Student: The target is a Microbacterium protein, the coenzyme Q-binding protein COQ10 START domain-containing protein.

Target sequence: MRPAEAHMRTALTGEIDVDAPPGEVYARWRDVEGFPEFVELVESVRRVDDIRSFWTVRLGRTPQTFYADIVDDVPERRICWQSTDGALHSGRVEFAPRDGGTHVALETTWDAPDPFAAIGLPLDLDHDLAQRDLERFKRLVEERNRAAH

Starting binder: MPDYEAFTISQLEAALVRLYREYKQAKADGDREREMAVWDEASVAAEIRLRKMAEAERNGGYGDRDR

Modelled complex:
Amino acid sequence: MRPAEAHMRTALTGEIDVDAPPGEVYARWRDVEGFPEFVELVESVRRVDDIRSFWTVRLGRTPQTFYADIVDDVPERRICWQSTDGALHSGRVEFAPRDGGTHVALETTWDAPDPFAAIGLPLDLDHDLAQRDLERFKRLVEERNRAAH
Amino acid sequence: MPDYEAFTISQLEAALVRLYREYKQAKADGDREREMAVWDEASVAAEIRLRKMAEAERNGGYGDRDR
């Protein structure tokens, strides 16, 4: 019998106002192959079809790979996704109109190998990680929106 | 890097506590190369610890960790 590999589940949240219409903000998030431009942990995403994509992420020592599906998609309102094994990653992003722009709220969960979990010490993912991702997202969207006008 | 194969289970656990402190310091310093190197070293120590734990259980279930 093999001992179970130590893992740690971490939930991250963030929110931000983006100076662009909800349609543009939603469309940028829906372009999942673009995630490496703003999501720090994501090395690449390749689209398989309209729902499914293949992700490579940097968690711990070895790149982790998985398929993820969009499991809820309400245009301009929210997108929910999760890895097909149901354990490694999930996320939910919500969009709401706000004073000529869009309010974005993000919740993600990561479950990764963690050598320190084996002795009861926590995975040390930066609690501000999701917020930094949103700040990069805001800059990317606002630069593109400004250039279009 | 120490020869973790020569460490007892208790010594590996102590090493992991020490490496955790180094990992947090490297993150606080913004030293990403050291952060990654310490993480990789901890992963080696943790894998060896898990193997030794499994060997100890197979050899009779008596929890001799060389404490």
């Amino acid at each position: 019998m093999r001992p179970a590999e130590a893992h740690m589940r971490t939930a991250l949240t963030g929110e931000i106002d983006v100076d662009a219409p909800p349609g543009e903000v939603y469309a940028r998030w829906r372009d999942v192959e673009g995630f490496p431009e703003f999501v720090e942990l994501v090395e690449s995403v390749r689209r398989v079809d309209d729902i499914r994509s293949f992700w490579t992420v940097r968690l711990g020592r070895t790149p982790q790979t998985f398929y993820a599906d969009i499991v809820d998609d309400v245009p301009e309102r929210r997108i929910c996704w999760q890895s097909t094994d149901g354990a490694l990653h999930s996320g939910r992003v919500e969009f709401a109109p706000r004073d000529g722009g869009t309010h974005v709220a993000l919740e993600t969960t990561w479950d990764a190998p963690d050598p320190f979990a084996a002795i009861g010490l926590p995975l040390d993912l930066d609690h501000d990680l999701a917020q930094r991702d949103l700040e990069r997202f805001k800059r990317l969207v606002e630069e593109r929106n400004r250039a279009a006008h | 890097m120490p020869d973790y194969e020569a460490f007892t289970i208790s010594q590996l656990e102590a090493a992991l506590v020490r490496l955790y402190r180094e990992y947090k310091q490297a993150k606080a310093d913004g030293d990403r190369e050291r952060e990654m190197a310490v993480w990789d070293e901890a992963s080696v120590a943790a894998e060896i610890r898990l193997r030794k734990m499994a060997e100890a259980e197979r050899n009779g279930g008596y929890g001799d960790r060389d404490r």

Tutor: All the structures and outcomes we discuss are computed predictions, plausible but unverified by measurement.

Student: The binder's Met36, on helix 2, has no steady target contact. Is it correct to say that M36Q outperforms the starting design, our reference?

Tutor: Incorrect; predicted binding is on par, so the reference stays. Gln36 rests against the target's Arg61 and hydrogen-bonds to its backbone, but binder Arg49 loses target Ile119, perhaps offsetting the gain.

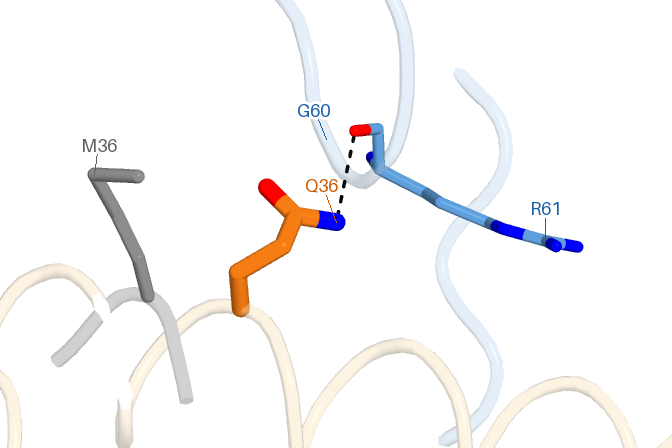
M36Q beside target Gly60 and Arg61, with the old side chain gray, the new one orange and target residues blue. Here and below, any dashes link polar atoms that lie close in one sampled model; only those that persist from model to model count as bonds in the text.

Student: On binder helix 1, Leu16 touches target Phe116 and Ile119, and Tyr20 touches Phe116 and Leu121. The binder's Glu47 has no stable partner. What would you expect from L16E/Y20K/E47R?

Tutor: Expect weaker binding, likely. No reliable pose emerges. Charges probably suit that hydrophobic patch poorly, though no single mutation can be blamed.

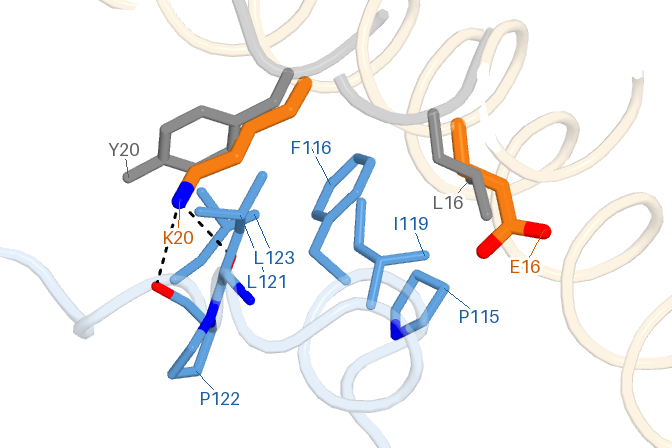
Y20K and L16E near target Phe116, Ile119 and Leu121.

Student: Binder Trp39 contacts target Gly60, Arg61, Asp114, Pro115, Phe116 and Leu123, while binder Arg49 meets Ile119. How do you rate W39F/R49Y?

Tutor: Beneficial, most likely; it becomes the reference. Phe39 keeps Arg61, Pro115 and Leu123, and Tyr49 covers target Ala118 and Ile119. Binder Leu50 gains target Glu5 and Ala118, while binder Glu13 loses Ile119. The smaller ring may seat more easily, and tyrosine may suit the nonpolar surface better than arginine.

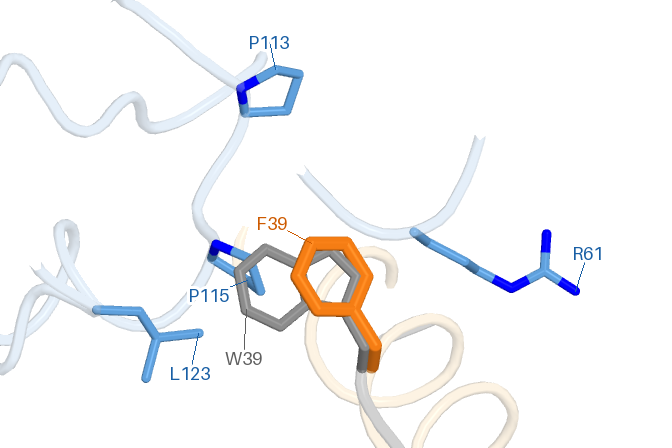
W39F near target Arg61, Pro115 and Leu123, with the old binder overlaid on the new pose.

Student: Binder Asp40 forms a salt bridge with target Arg61. Binder Ala42 touches target Pro115 and Phe116, and Leu50 meets Glu5 and Ala118. Briefly: D40E/A42W/L50K and binding?

Tutor: It severely impairs predicted binding, leaving no trustworthy pose. Tryptophan may not fit alanine's space, but lengthening the acid or replacing leucine with a charge could also hurt.

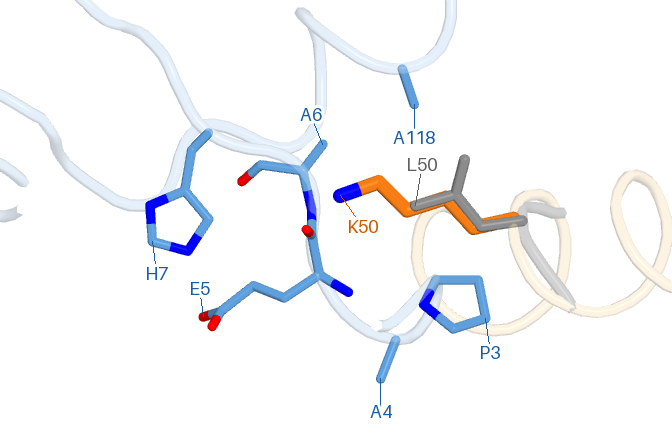
L50K near target Glu5 and Ala118, overlaid on the earlier design's pose.

Student: Binder Arg32 grazes target Gly60 and Arg61, Asp40 pairs with Arg61, and binder Ala46 sits against Pro115. Does R32D/D40E/A46F weaken or strengthen binding?

Tutor: It greatly weakens modelled binding, again without a dependable pose. Phenylalanine may crowd Pro115, although D40E, shared with the previous variant, is also a suspect.

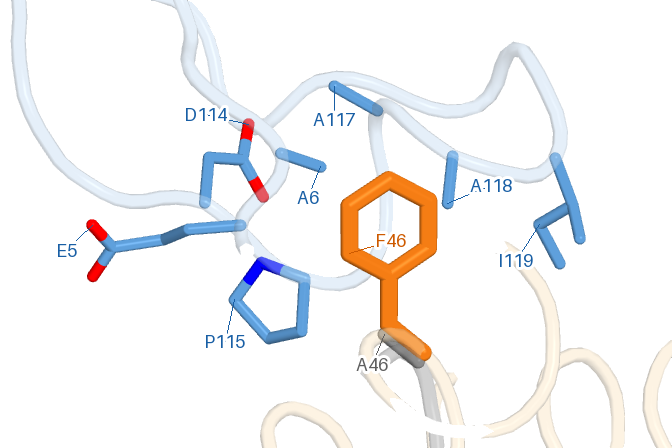
A46F near target Pro115, Ala118 and Ile119, overlaid on the earlier design's pose.

Student: R32Q alone replaces that arginine grazing Gly60 and Arg61. Could you tell me whether it loses or gains affinity?

Tutor: It gains predicted affinity and becomes the reference. Gln32 has no lasting target contact, so the contacts don't explain the gain.

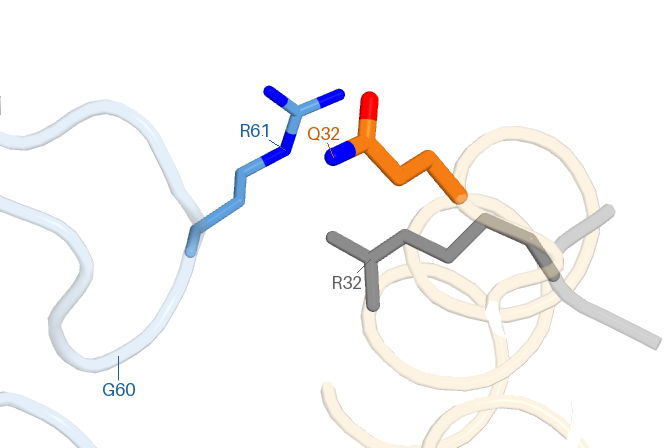
R32Q near target Gly60 and Arg61.

Student: Binder Met36 now brushes target Arg61 and Thr62. Is it correct that M36Q outperforms this reference?

Tutor: Incorrect; it is predicted to underperform by a wide margin. Gln36 finds no steady partner, and Arg61 loses both its packing with binder Phe39 and its salt bridge with Asp40. This mutation was neutral earlier, so its effect seems to depend on the surrounding sequence.

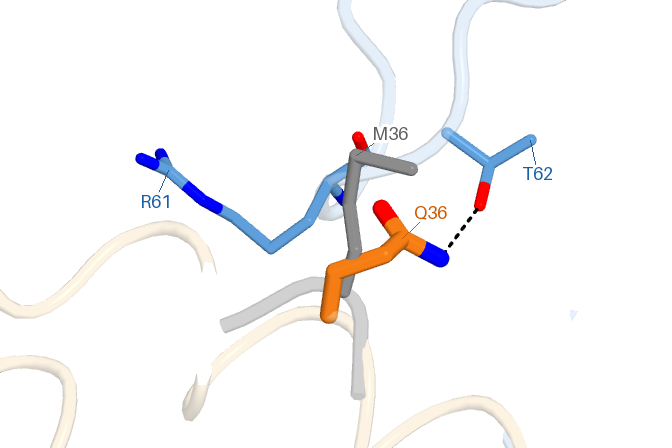
M36Q near target Arg61 and Thr62.

Student: Binder Asp40 lies against target Arg61 and pairs with its charge. What would you expect from D40S?

Tutor: Expect much weaker binding, likely. The short, neutral serine makes no stable contact. As a lone mutation, it offers good evidence that the salt bridge matters.

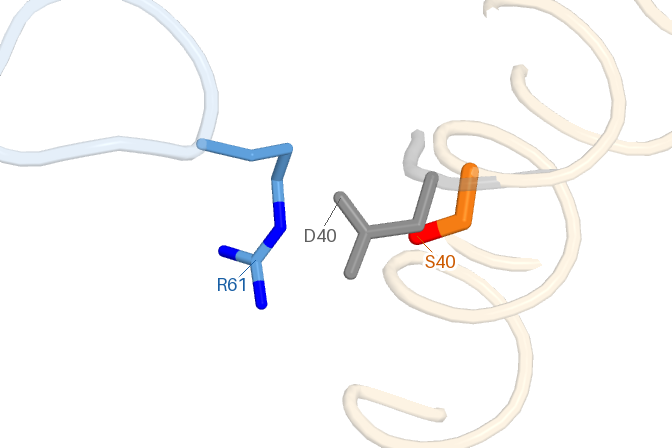
D40S beside target Arg61.

Student: Binder Tyr20 touches target Phe116, Leu121 and Leu123; Phe39 touches Gly60, Arg61 and Pro115; binder Gly63 has no steady contact. How do you rate Y20R/F39W/G63T?

Tutor: Harmful, most likely. Arg20 keeps those partners and hydrogen-bonds to the target backbone at Leu121 and Pro122. Trp39 adds target Pro113 and Asp114, binder Lys24 reaches Leu123, and Thr63 stays unengaged. The extra contacts may not repay placing a charge among hydrophobic residues or restoring the larger ring.

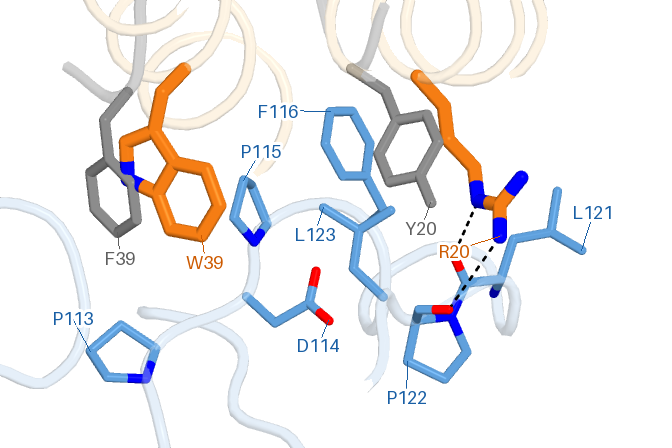
F39W and Y20R near target Pro113, Asp114, Phe116, Leu121 and Pro122.

Student: Binder Gln32 and Glu35 lack steady contacts, and Met36 brushes target Arg61 and Thr62. Briefly: Q32R/E35V/M36Q and binding?

Tutor: It improves predicted binding and becomes the reference. Arg32 now forms a salt bridge with target Glu43, despite the target's like-charged Arg58 nearby. Val35 skims Gly60 and Thr62. Gln36 nestles against Arg61 and Thr62, hydrogen-bonding to the latter's backbone, and binder Tyr23 bonds to Gly60's backbone. Neither Arg32 nor Gln36 was favored in earlier single changes, so the combination, or Val35, probably matters.

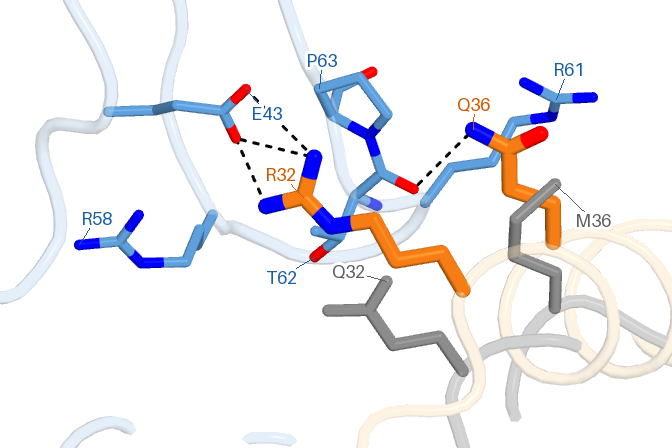
M36Q and Q32R near target Glu43, Arg58, Arg61 and Thr62.

Student: Binder Leu19 touches target Phe116, Tyr20 touches Phe116, Leu121 and Leu123, and binder Glu57 has no stable partner. Does L19F/Y20F/E57I weaken or strengthen binding?

Tutor: It sharply weakens computed binding. Both phenylalanines keep those contacts and Ile57 makes none, but the Tyr23 hydrogen bond, the Arg32 salt bridge and Gln36's packing against Thr62 disappear. Reshaping the surface around Phe116 may disturb these more distant contacts.

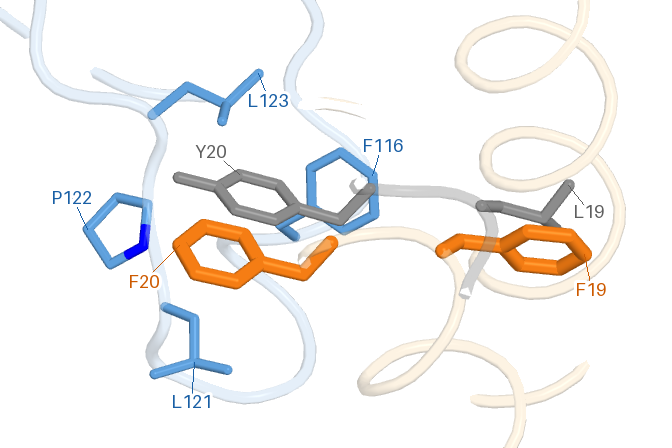
Y20F and L19F near target Phe116, Leu121 and Leu123.

Student: Binder Tyr20 covers that same hydrophobic patch, Arg32 pairs with target Glu43, and binder Met53 has no steady contact. Could you tell me whether Y20D/R32K/M53Y loses or gains affinity?

Tutor: It loses a great deal of predicted affinity. The pose shifts, with Asp20 pairing with Arg61 and keeping only Phe116 from the patch. Neither Lys32 nor Tyr53 engages, and Tyr23 loses its hydrogen bond and Leu123. The new salt bridge probably cannot replace the lost interactions.

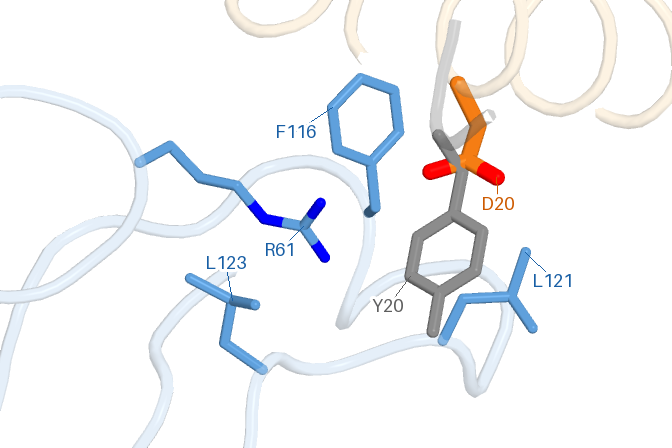
Y20D near target Arg61, Phe116, Leu121 and Leu123.

Student: Binder Leu19 rests on target Phe116. Is it correct that L19I outperforms the reference?

Tutor: Incorrect; its predicted binding is far poorer. Ile19 still touches Phe116, but binder Tyr20 and Tyr23 lose Leu123, and Tyr23 loses its bond to Gly60. Isoleucine branches closer to the backbone than leucine, which may be enough to displace its neighbors.

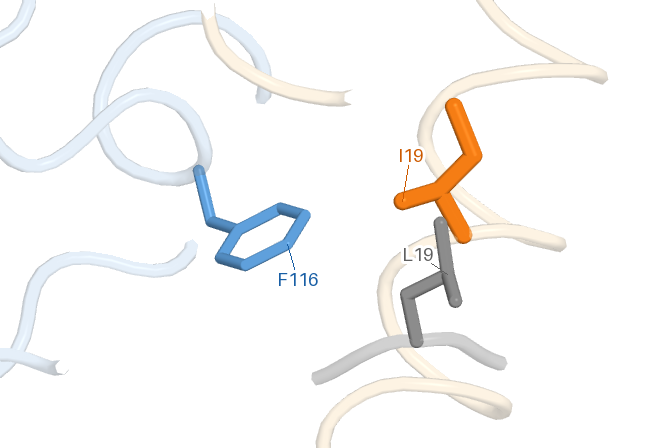
L19I beside target Phe116.

Student: Binder Glu13, Val35 and Ser43 lightly touch the target at Ile119, at Gly60 and Thr62, and at Pro115, respectively. What would you expect from E13Q/V35I/S43R?

Tutor: Expect far weaker binding, probably. Gln13 still grazes Ile119, Ile35 loses contact, and Arg43 lies on Pro115 and pairs with target Glu5. Meanwhile the Arg32 salt bridge and the Tyr23 and Gln36 hydrogen bonds vanish. Accommodating larger side chains may pull the binder off those partners.

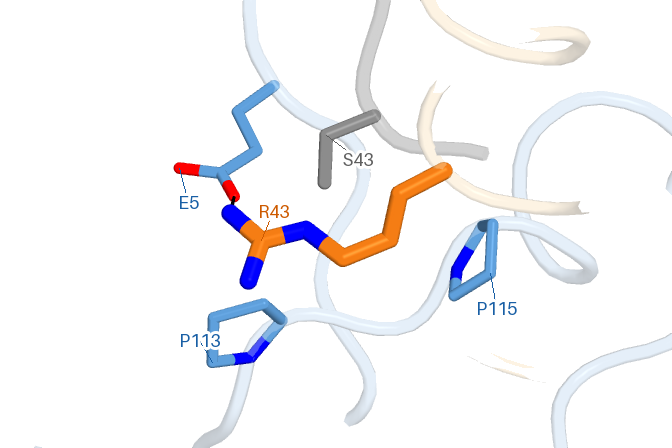
S43R near target Glu5, Pro113 and Pro115.

Student: Phe7, in a binder loop, has no steady contact, while Gln36 touches target Arg61 and hydrogen-bonds to Thr62. How do you rate F7Y/Q36E?

Tutor: Harmful, most likely. Tyr7 stays unengaged, and Glu36 gains a salt bridge with Arg61 but loses Thr62. Unlike glutamine's amide, a carboxylate cannot donate a hydrogen bond, which may explain the loss.

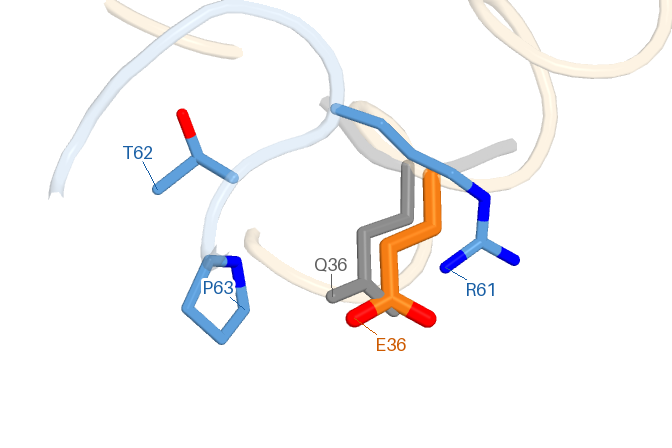
Q36E near target Arg61, Thr62 and Pro63.

Student: Binder Lys24 skims target Leu123, and Gln36 meets Arg61 and Thr62. Briefly: K24R/Q36D and binding?

Tutor: It impairs predicted binding. Arg24 has no stable contact, and Asp36 pairs with Arg61 while giving up Thr62. Both acids at position 36 suggest the amide is preferable, though neither appears alone.

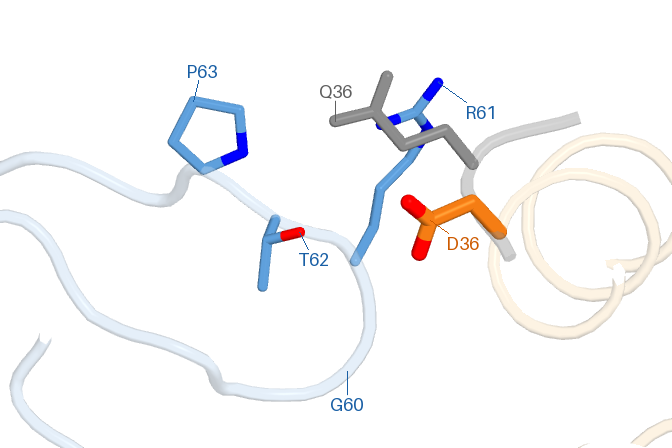
Q36D near target Gly60, Arg61, Thr62 and Pro63.

Student: Which design is best overall?

Tutor: The one carrying E35V/M36Q/W39F/R49Y, with Arg32 restored. It is predicted to bind far better than the start, and its interface is confidently modelled.

Final sequence: MPDYEAFTISQLEAALVRLYREYKQAKADGDRERVQAVFDEASVAAEIYLRKMAEAERNGGYGDRDR

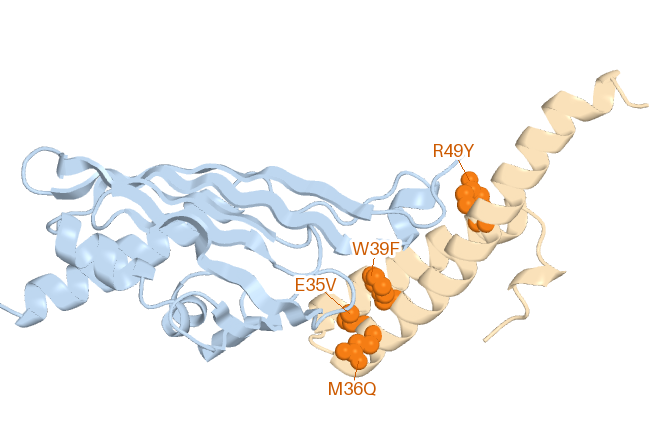
The final complex, with the target pale blue, the binder pale orange and side chains that differ from the start as orange spheres.

Student: What does this target want from a binder?

Tutor: The predictions favor a closely fitted, largely nonpolar surface over target Pro115, Phe116, Ala118, Ile119, Leu121 and Leu123. The binder supplies leucines at 16, 19 and 50, tyrosines at 20, 23 and 49, phenylalanine at 39 and small alanines at 42 and 46.

They also favor polar anchors alongside it: binder Asp40 pairing with target Arg61, and binder Tyr23 and Gln36 bonding to the target backbone at Gly60 and Thr62. Gln36 is favored only in the company of Val35 and Arg32, which reaches target Glu43.

The clearest predicted penalties come from removing the acid at binder position 40 or putting isoleucine at 19. Combined mutations argue more tentatively against charges at 16 and 20, bulk at 42, 43 and 46, and acids at 36. In these predictions, preserving the anchors together counts for more than adding another salt bridge.